The target is a putative U6 snRNA-associated Sm-like protein from Hamiltosporidium.

Target sequence: MYPLTLIRISKGKNIEVELKNNDIYEGQLIECDLLMNMHLSTVVVKSLSKDPYFLEDCFLKGSVIKFVKLKENAMNKQEILEKRSQKNKVK

Starting nanobody, numbered sequentially along the chain: QVQLQESGGGLVQPGGSLRLSCAASGLTFSDYSMGWFRQAPGKEREFVAMILRRYGYTDYADSVKGRFTISRDNGKNTVYLQMDSLKPEDTAVYYCAATSKRYYSRTNYGYIDSWGQGTQVTVSS

Modelled complex:
């Protein structure tokens, strides 16, 4: 699980979110607040038991999220450092 | 009474190109996501492409990705399908489709509100 700061700097990028019910939501991160409530757009919902389907928008409460996986494993080190230097965003 | 009218179909040689158009009326076009589907003789209708009403998001069937481009012009209430590098297996009746739903599926088309009448595309030498 990534720190909240790393998740928040992924705004505008595609991320993968696994919910506590084991469904996987993959979409573009529009917004993530300090409670990890998320707005995703253009979302693919993947389930072990059902065909995938697509949502225009999805609003997830942080309380239903089990894991977040960022697609950019090799995020530019300088980009990460620059975003962290924007001061403490966690509250 | 949404009405969808396709045009631009025809006969083309393999490797050629066609541009399909679908003019929509009886709707607030910007509230609709638009799609293209096709049905070859003896086969079921299949998903080809979708363009959402928001985000500029487009999606394609694997068999046409990289060759087909869906686009929309909200000022003309029209959706387009640019088909390049056409193959004989692309021969089908192409249908325009519209949905006001905030979701879609490549395999279950119950979310479609309206279908066009279809335009024939034939790829043959």
């Amino acid at each position: 699980m990534y720190p909240l700061t790393l998740i928040r700097i992924s705004k505008g990028k595609n991320i993968e979110v696994e919910l506590k019910n084991n469904d996987i939501y993959e979409g573009q991160l529009i917004e993530c607040d300090l409670l990890m409530n998320m707005h995703l757009s253009t979302v693919v919902v993947k389930s072990l038991s059902k065909d995938p389907y697509f949502l225009e928008d999805c609003f997830l409460k942080g309380s239903v999220i089990k894991f977040v996986k960022l697609k950019e494993n090799a995020m530019n080190k300088q980009e990460i450092l620059e975003k962290r230097s924007q001061k403490n965003k966690v509250k | 009474q949404v009405q969808l009218q396709e045009s631009g179909g025809g006969l083309v040689q393999p490797g050629g190109s066609l541009r399909l158009s679908c003019a929509a009326s009886g709707l607030t076009f910007s509230d609709y996501s638009m799609g293209w589907f096709r049905q070859a003789p003896g086969k079921e209708r299949e998903f080809v492409a979708m363009i959402l009403r928001r985000y500029g998001y487009t999606d394609y069937a694997d068999s046409v990705k990289g060759r087909f481009t869906i686009s929309r012009d909200n000022g003309k209430n029209t959706v387009y399908l640019q088909m390049d590098s056409l193959k004989p297996e692309d021969t089908a009746v192409y249908y325009c489709a519209a949905t006001s739903k905030r979701y879609y599926s490549r395999t279950n088309y119950g979310y479609i509100d309206s279908w066009g009448q279809g335009t024939q595309v034939t790829v043959s030498s």

All structures and outcomes here come from computation, with no assay behind them.

Trial 1 makes the binder mutation R53Y, and the result is a large loss of predicted affinity relative to the parent, meaning the best design so far. In the parent, R53 of CDR2 lies against target E56 and forms a salt bridge with it. Tyrosine has no positive charge to offer that carboxylate, which may be why the variant cannot be placed reliably on the target.

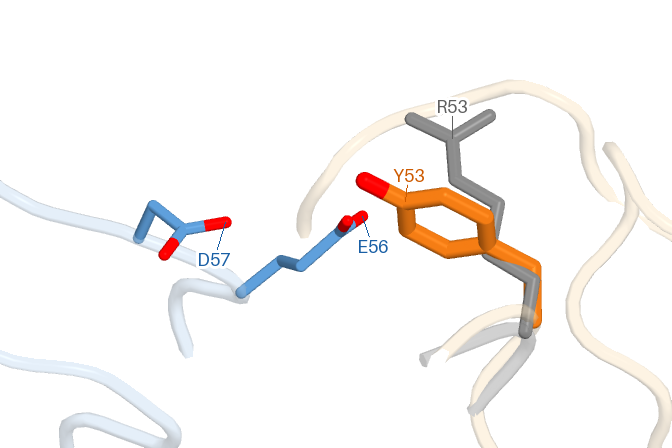
R53Y laid onto the parent's pose near target E56 and D57, with the old side chain gray, the new one orange and target residues blue. Dashes in these pictures mark polar contacts in a single prediction; the discussion ignores those that don't recur across predictions.

Trial 2 combines R53P and Y57R in CDR2, leaving the binder's predicted hold much looser. No dependable binding arrangement emerges. Proline removes the salt bridge to target E56 and restricts the backbone, while arginine replaces the ring that rests on target T42. This trial cannot divide the cost between them.

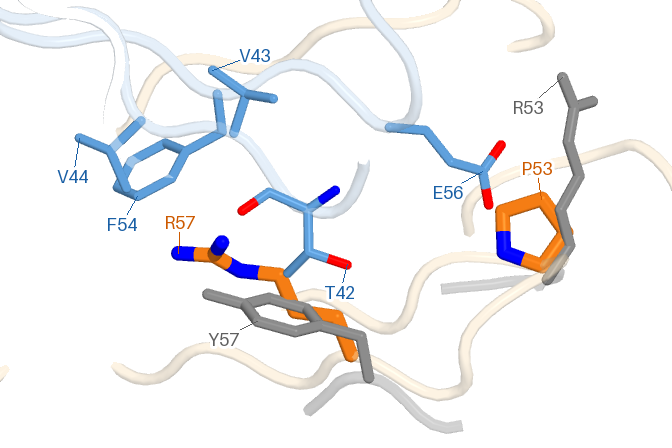
R53P and Y57R with target T42, V43, V44, F54 and E56.

For the S105N variant of trial 3, predicted affinity falls. Binder S105, in CDR3, only grazes target P52, and the larger asparagine brushes both P52 and target Y53. These marginal contacts do not explain the drop, but reaching more of the target evidently need not help.

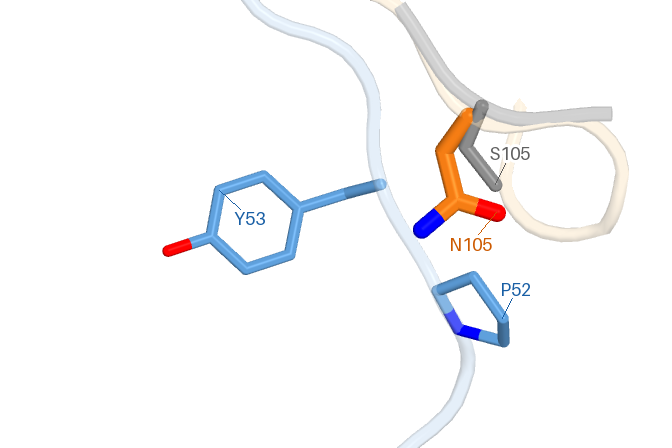
S105N beside target P52 and Y53.

With Y55I and R106I in trial 4, the parent is predicted to be the far better binder, and the variant's position is uncertain. Binder Y55 in CDR2 lies across target S41, T42, E56 and D57 and hydrogen-bonds to D57, while R106 in CDR3 leans on target F54. Isoleucine is shorter than either and has no polar tip, so either replacement could be responsible.

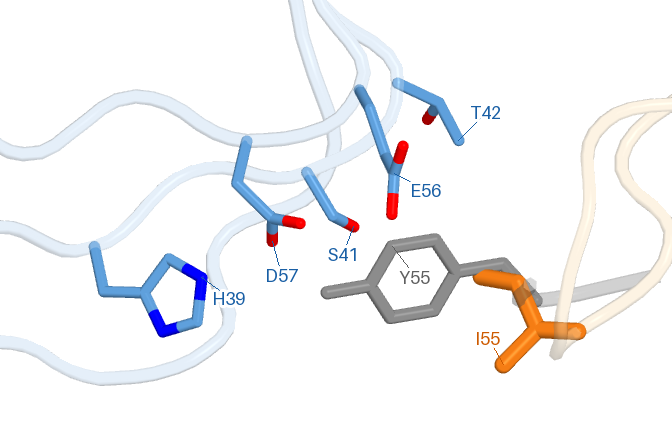
Y55I laid onto the parent's pose, with target H39, S41, T42, E56 and D57.

Owing to Y103L, the mutation in trial 5, the modelled complex weakens sharply. Binder Y103 in CDR3 rests against target L55. Leucine might seem a natural partner for another leucine, yet the variant finds no convincing fit, suggesting that hydrophobicity alone does not replace the broad tyrosine ring.

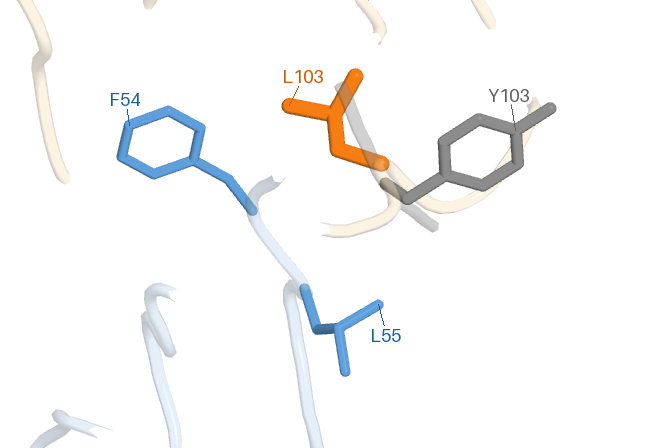
Y103L laid onto the parent's pose, with target F54 and L55.

Trial 6 tests Y57R alone, and the prediction marks it as strongly affinity-reducing. The binder's ring on target T42 gives way to a flexible, charged chain, and the complex is no longer well defined. This mutation would have been enough to spoil trial 2, so the separate effect of R53P remains unknown.

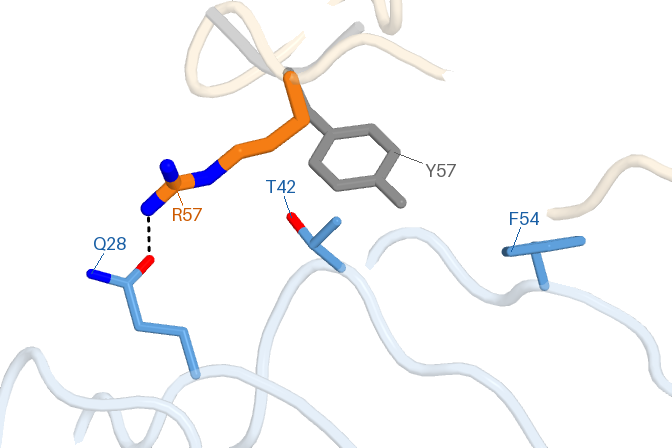
Y57R with target Q28, T42 and F54.

Trial 7, Y55E, gives a large loss of predicted affinity. The parent's tyrosine covers the patch around target S41 and T42 and hydrogen-bonds to target D57, whereas the variant has no reliable placement. Glutamate lacks both the ring and the hydrogen-bond donor, and it probably suffers repulsion from target E56 and D57 as well.

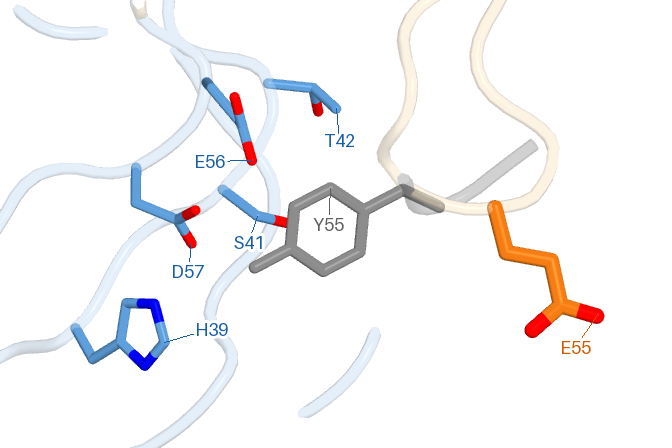
Y55E laid onto the parent's pose, with target H39, S41, T42, E56 and D57.

In trial 8, L52N leaves the predicted hold far looser, with no settled way of binding. Binder L52 makes only glancing contact with target T42 and E56, too little to account for such a change. The leucine may instead support the shape of CDR2 in a way that polar asparagine cannot.

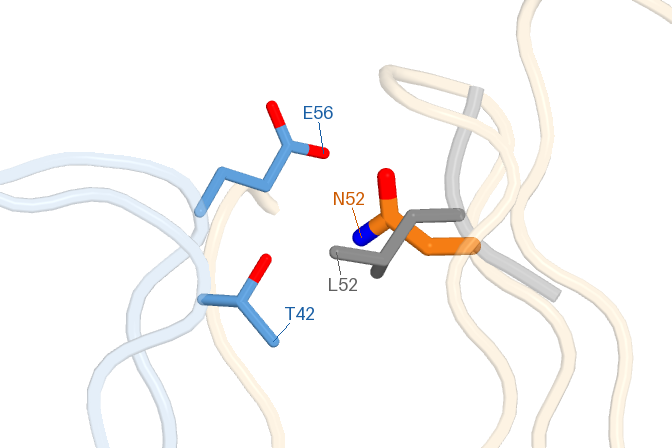
L52N near target T42 and E56.

For Y57F in trial 9, predicted affinity rises, and this variant becomes the parent. Phenylalanine rests on target T42 just as tyrosine does, so the contacts do not reveal the source of the gain. Taken with Y57R, the result suggests that this binder position wants an aromatic ring and is better off without a polar tip.

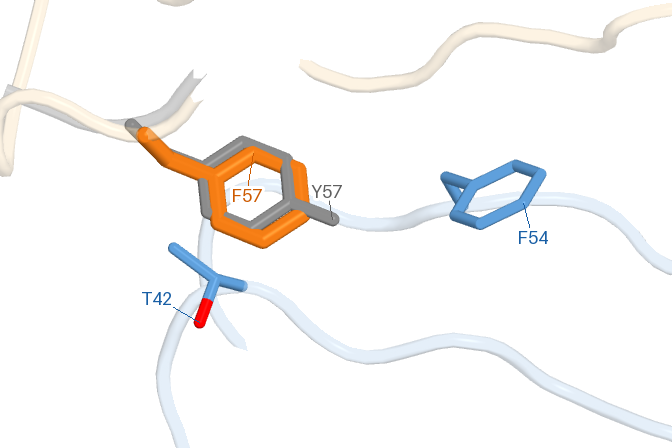
Y57F with target T42 and F54.

With Y104F in trial 10, the parent remains the better binder by a wide predicted margin. Binder Y104 in CDR3 lies against F54, on a target strand, and the two share a backbone hydrogen bond. Phenylalanine could in principle keep both interactions, yet the variant cannot be positioned with confidence. The contacts do not show why the hydroxyl matters here.

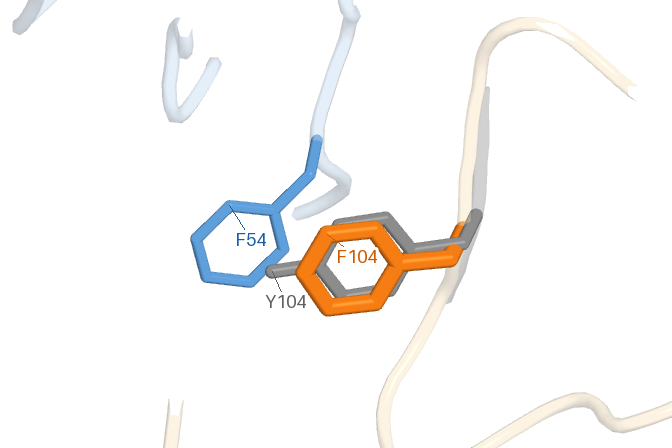
Y104F beside target F54.

Owing to Y104L in trial 11, the modelled complex weakens greatly and loses its defined arrangement. Leucine gives up both the hydroxyl and the flat ring that meets target F54. Since phenylalanine also fares badly, loss of aromaticity cannot be the whole explanation at this position.

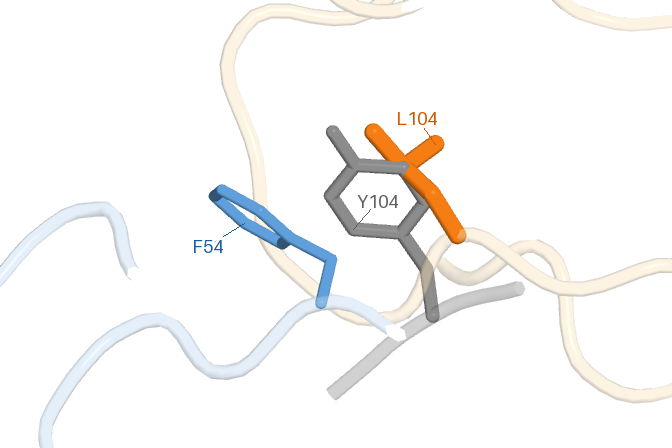
Y104L beside target F54.

Trial 12 revisits R53Y, now in the parent carrying F57, and the predicted effect is strongly affinity-reducing. Again the charge that pairs with target E56 is removed, and again no trustworthy fit appears. The same result in both backgrounds supports the inference that this salt bridge is an anchor.

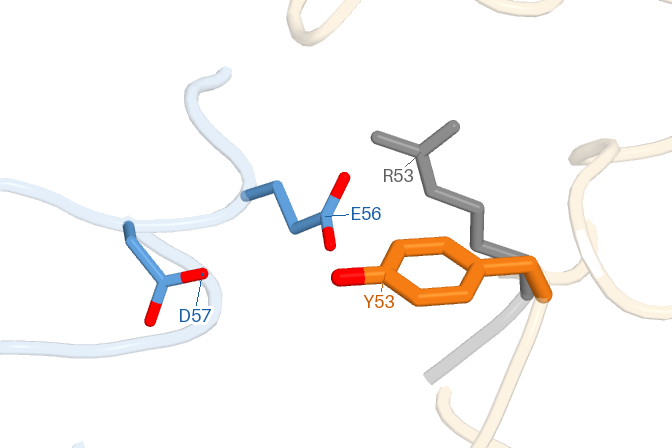
R53Y laid onto the parent's pose, with target E56 and D57.

Trial 13 pairs S33A with F57Y and gives a large loss of predicted affinity, with the binder's placement unresolved. Binder S33 in CDR1 has no consistent contact with the target, while F57Y restores the original ring at target T42. The variant is therefore the starting design plus S33A. Because the starting design does have a defined fit, the serine probably contributes indirectly, perhaps by supporting the neighbouring loops.

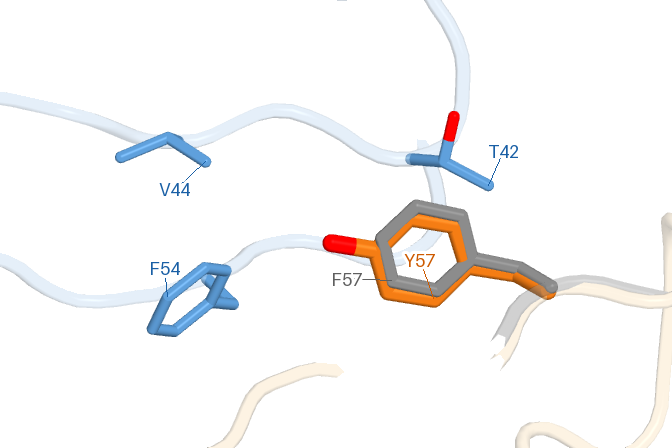
F57Y with target T42, V44 and F54.

In trial 14, Y103E leaves the predicted hold much looser. The glutamate still lies against target L55, and binder D59 gains a contact with target F54. Keeping a contact is not the same as keeping its quality, however, and a carboxylate is a poor partner for leucine. Together with Y103L, this suggests that the size or shape of the tyrosine matters.

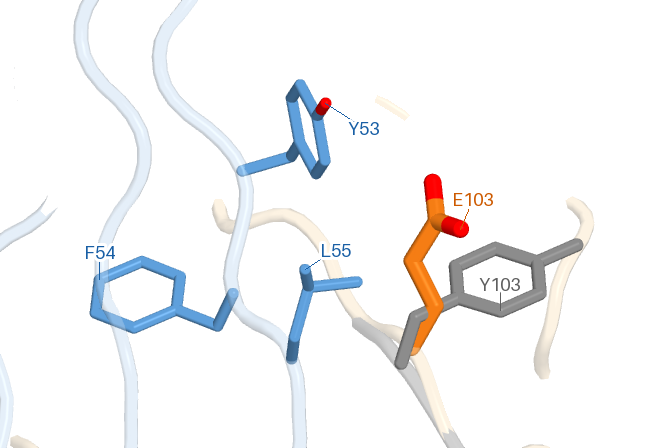
Y103E with target Y53, F54 and L55.

For Y55F in trial 15, predicted affinity falls steeply. The ring still covers target S41, T42, E56 and D57 and now reaches target I30 too, but the hydrogen bond to D57 is gone. Isoleucine, glutamate and phenylalanine all lack the tyrosine hydroxyl, and this smallest of the changes points most directly to its importance.

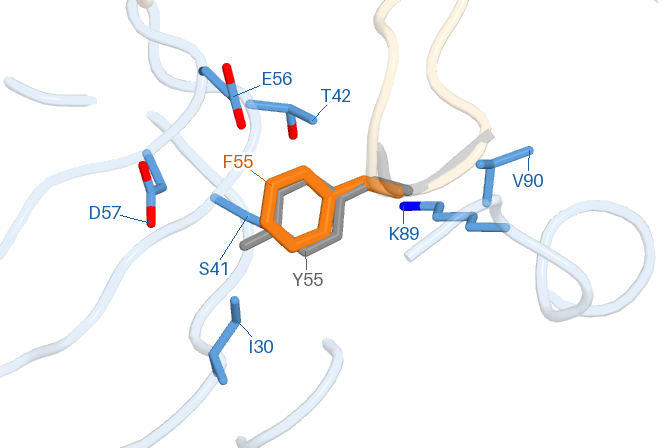
Y55F with the parent laid onto the new pose, near target I30, S41, T42, E56 and D57.

With Y104S in trial 16, the parent is expected to be by far the better binder. Serine retains a hydroxyl but has neither the reach nor the surface of the tyrosine lying on target F54, and the variant has no reliable fit. Neither a ring alone nor a hydroxyl alone seems sufficient, so binder position 104 appears to need the whole tyrosine.

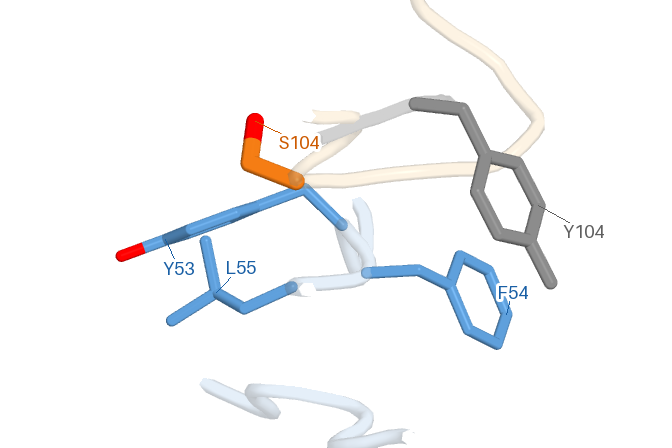
Y104S laid onto the parent's pose, with target Y53, F54 and L55.

Owing to G56S in trial 17, the modelled complex strengthens, and the mutation joins F57 in the new parent. Neither glycine nor serine at this CDR2 position touches the target consistently, but the binder shifts its position. Direct contacts do not explain the gain. Serine may restrict the loop between binder Y55 and F57 in a helpful way.

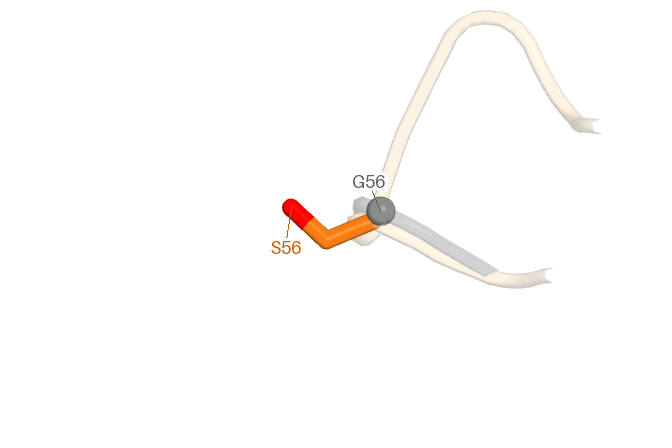
G56S with the parent laid onto the new pose and no target residue near enough to be drawn.

Trial 18 introduces R102D, which the prediction marks as strongly affinity-reducing. In the current parent, R102 of CDR3 lies against target E56, with both a backbone hydrogen bond and a salt bridge to it. Aspartate reverses the charge beside that glutamate, and repulsion is a likely reason why no dependable arrangement is found.

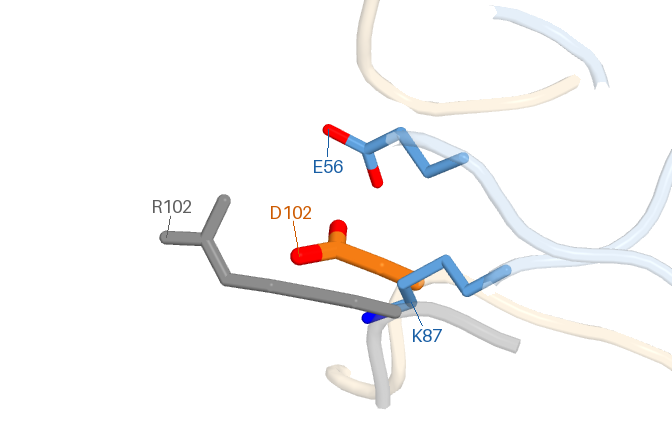
R102D laid onto the parent's pose, with target E56 and K87.

Trial 19 combines R54K and I112V for a gain in predicted affinity, and both are kept. In CDR2, K54 preserves the arginine's salt bridges to target E56 and D57 and also nestles against E56, which the parent's R54 does not. Binder position 112 in CDR3 has no steady contact with the target before or after. The binder shifts again, and neither mutation can be credited separately.

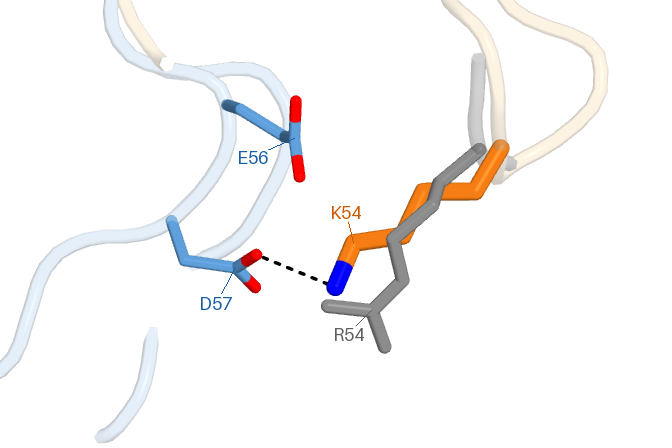
R54K with target E56 and D57.

The best design overall carries R54K, G56S, Y57F and I112V. Its predicted binding is far better than that of the starting design, although confidence in its interface is only moderate.

Final sequence: QVQLQESGGGLVQPGGSLRLSCAASGLTFSDYSMGWFRQAPGKEREFVAMILRKYSFTDYADSVKGRFTISRDNGKNTVYLQMDSLKPEDTAVYYCAATSKRYYSRTNYGYVDSWGQGTQVTVSS

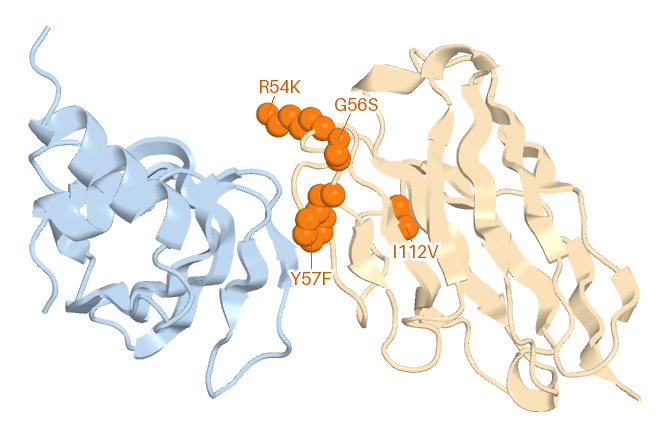
The final complex, with the target pale blue, the binder pale orange and the side chains that differ from the start as orange spheres.

The predictions favor a binder that meets the target's acidic pair, E56 and D57, with positive charge and a well-placed hydrogen-bond donor. Binder R53 pairs with E56, and position 54 bridges to both as either arginine or lysine, with lysine in the best design. Binder Y55 spreads its ring over target S41 and T42 and needs its hydroxyl for D57. Beside it, phenylalanine is the preferred side chain of those tried at position 57, against target T42.

In CDR3, the predictions favor backbone hydrogen bonds from R102 to target E56 and from Y104 to target F54, with the full tyrosine at position 104. R106 also lies on target F54 and T107 hydrogen-bonds to target D51, though neither is tested alone. Tyrosine is preferred at binder position 103, even though its contact with target L55 is not evident in the final model. Positions with little or no contact matter too: the modelled results favor L52, S56, S105 and probably S33.

The changes to avoid, on these predictions, are acidic side chains facing target E56 and D57, loss of the charge at binder position 53, and aliphatic or charged replacements for the interface rings. Trimming tyrosine to phenylalanine has to be judged site by site, since it is favored at binder position 57 and strongly disfavored at 55 and 104.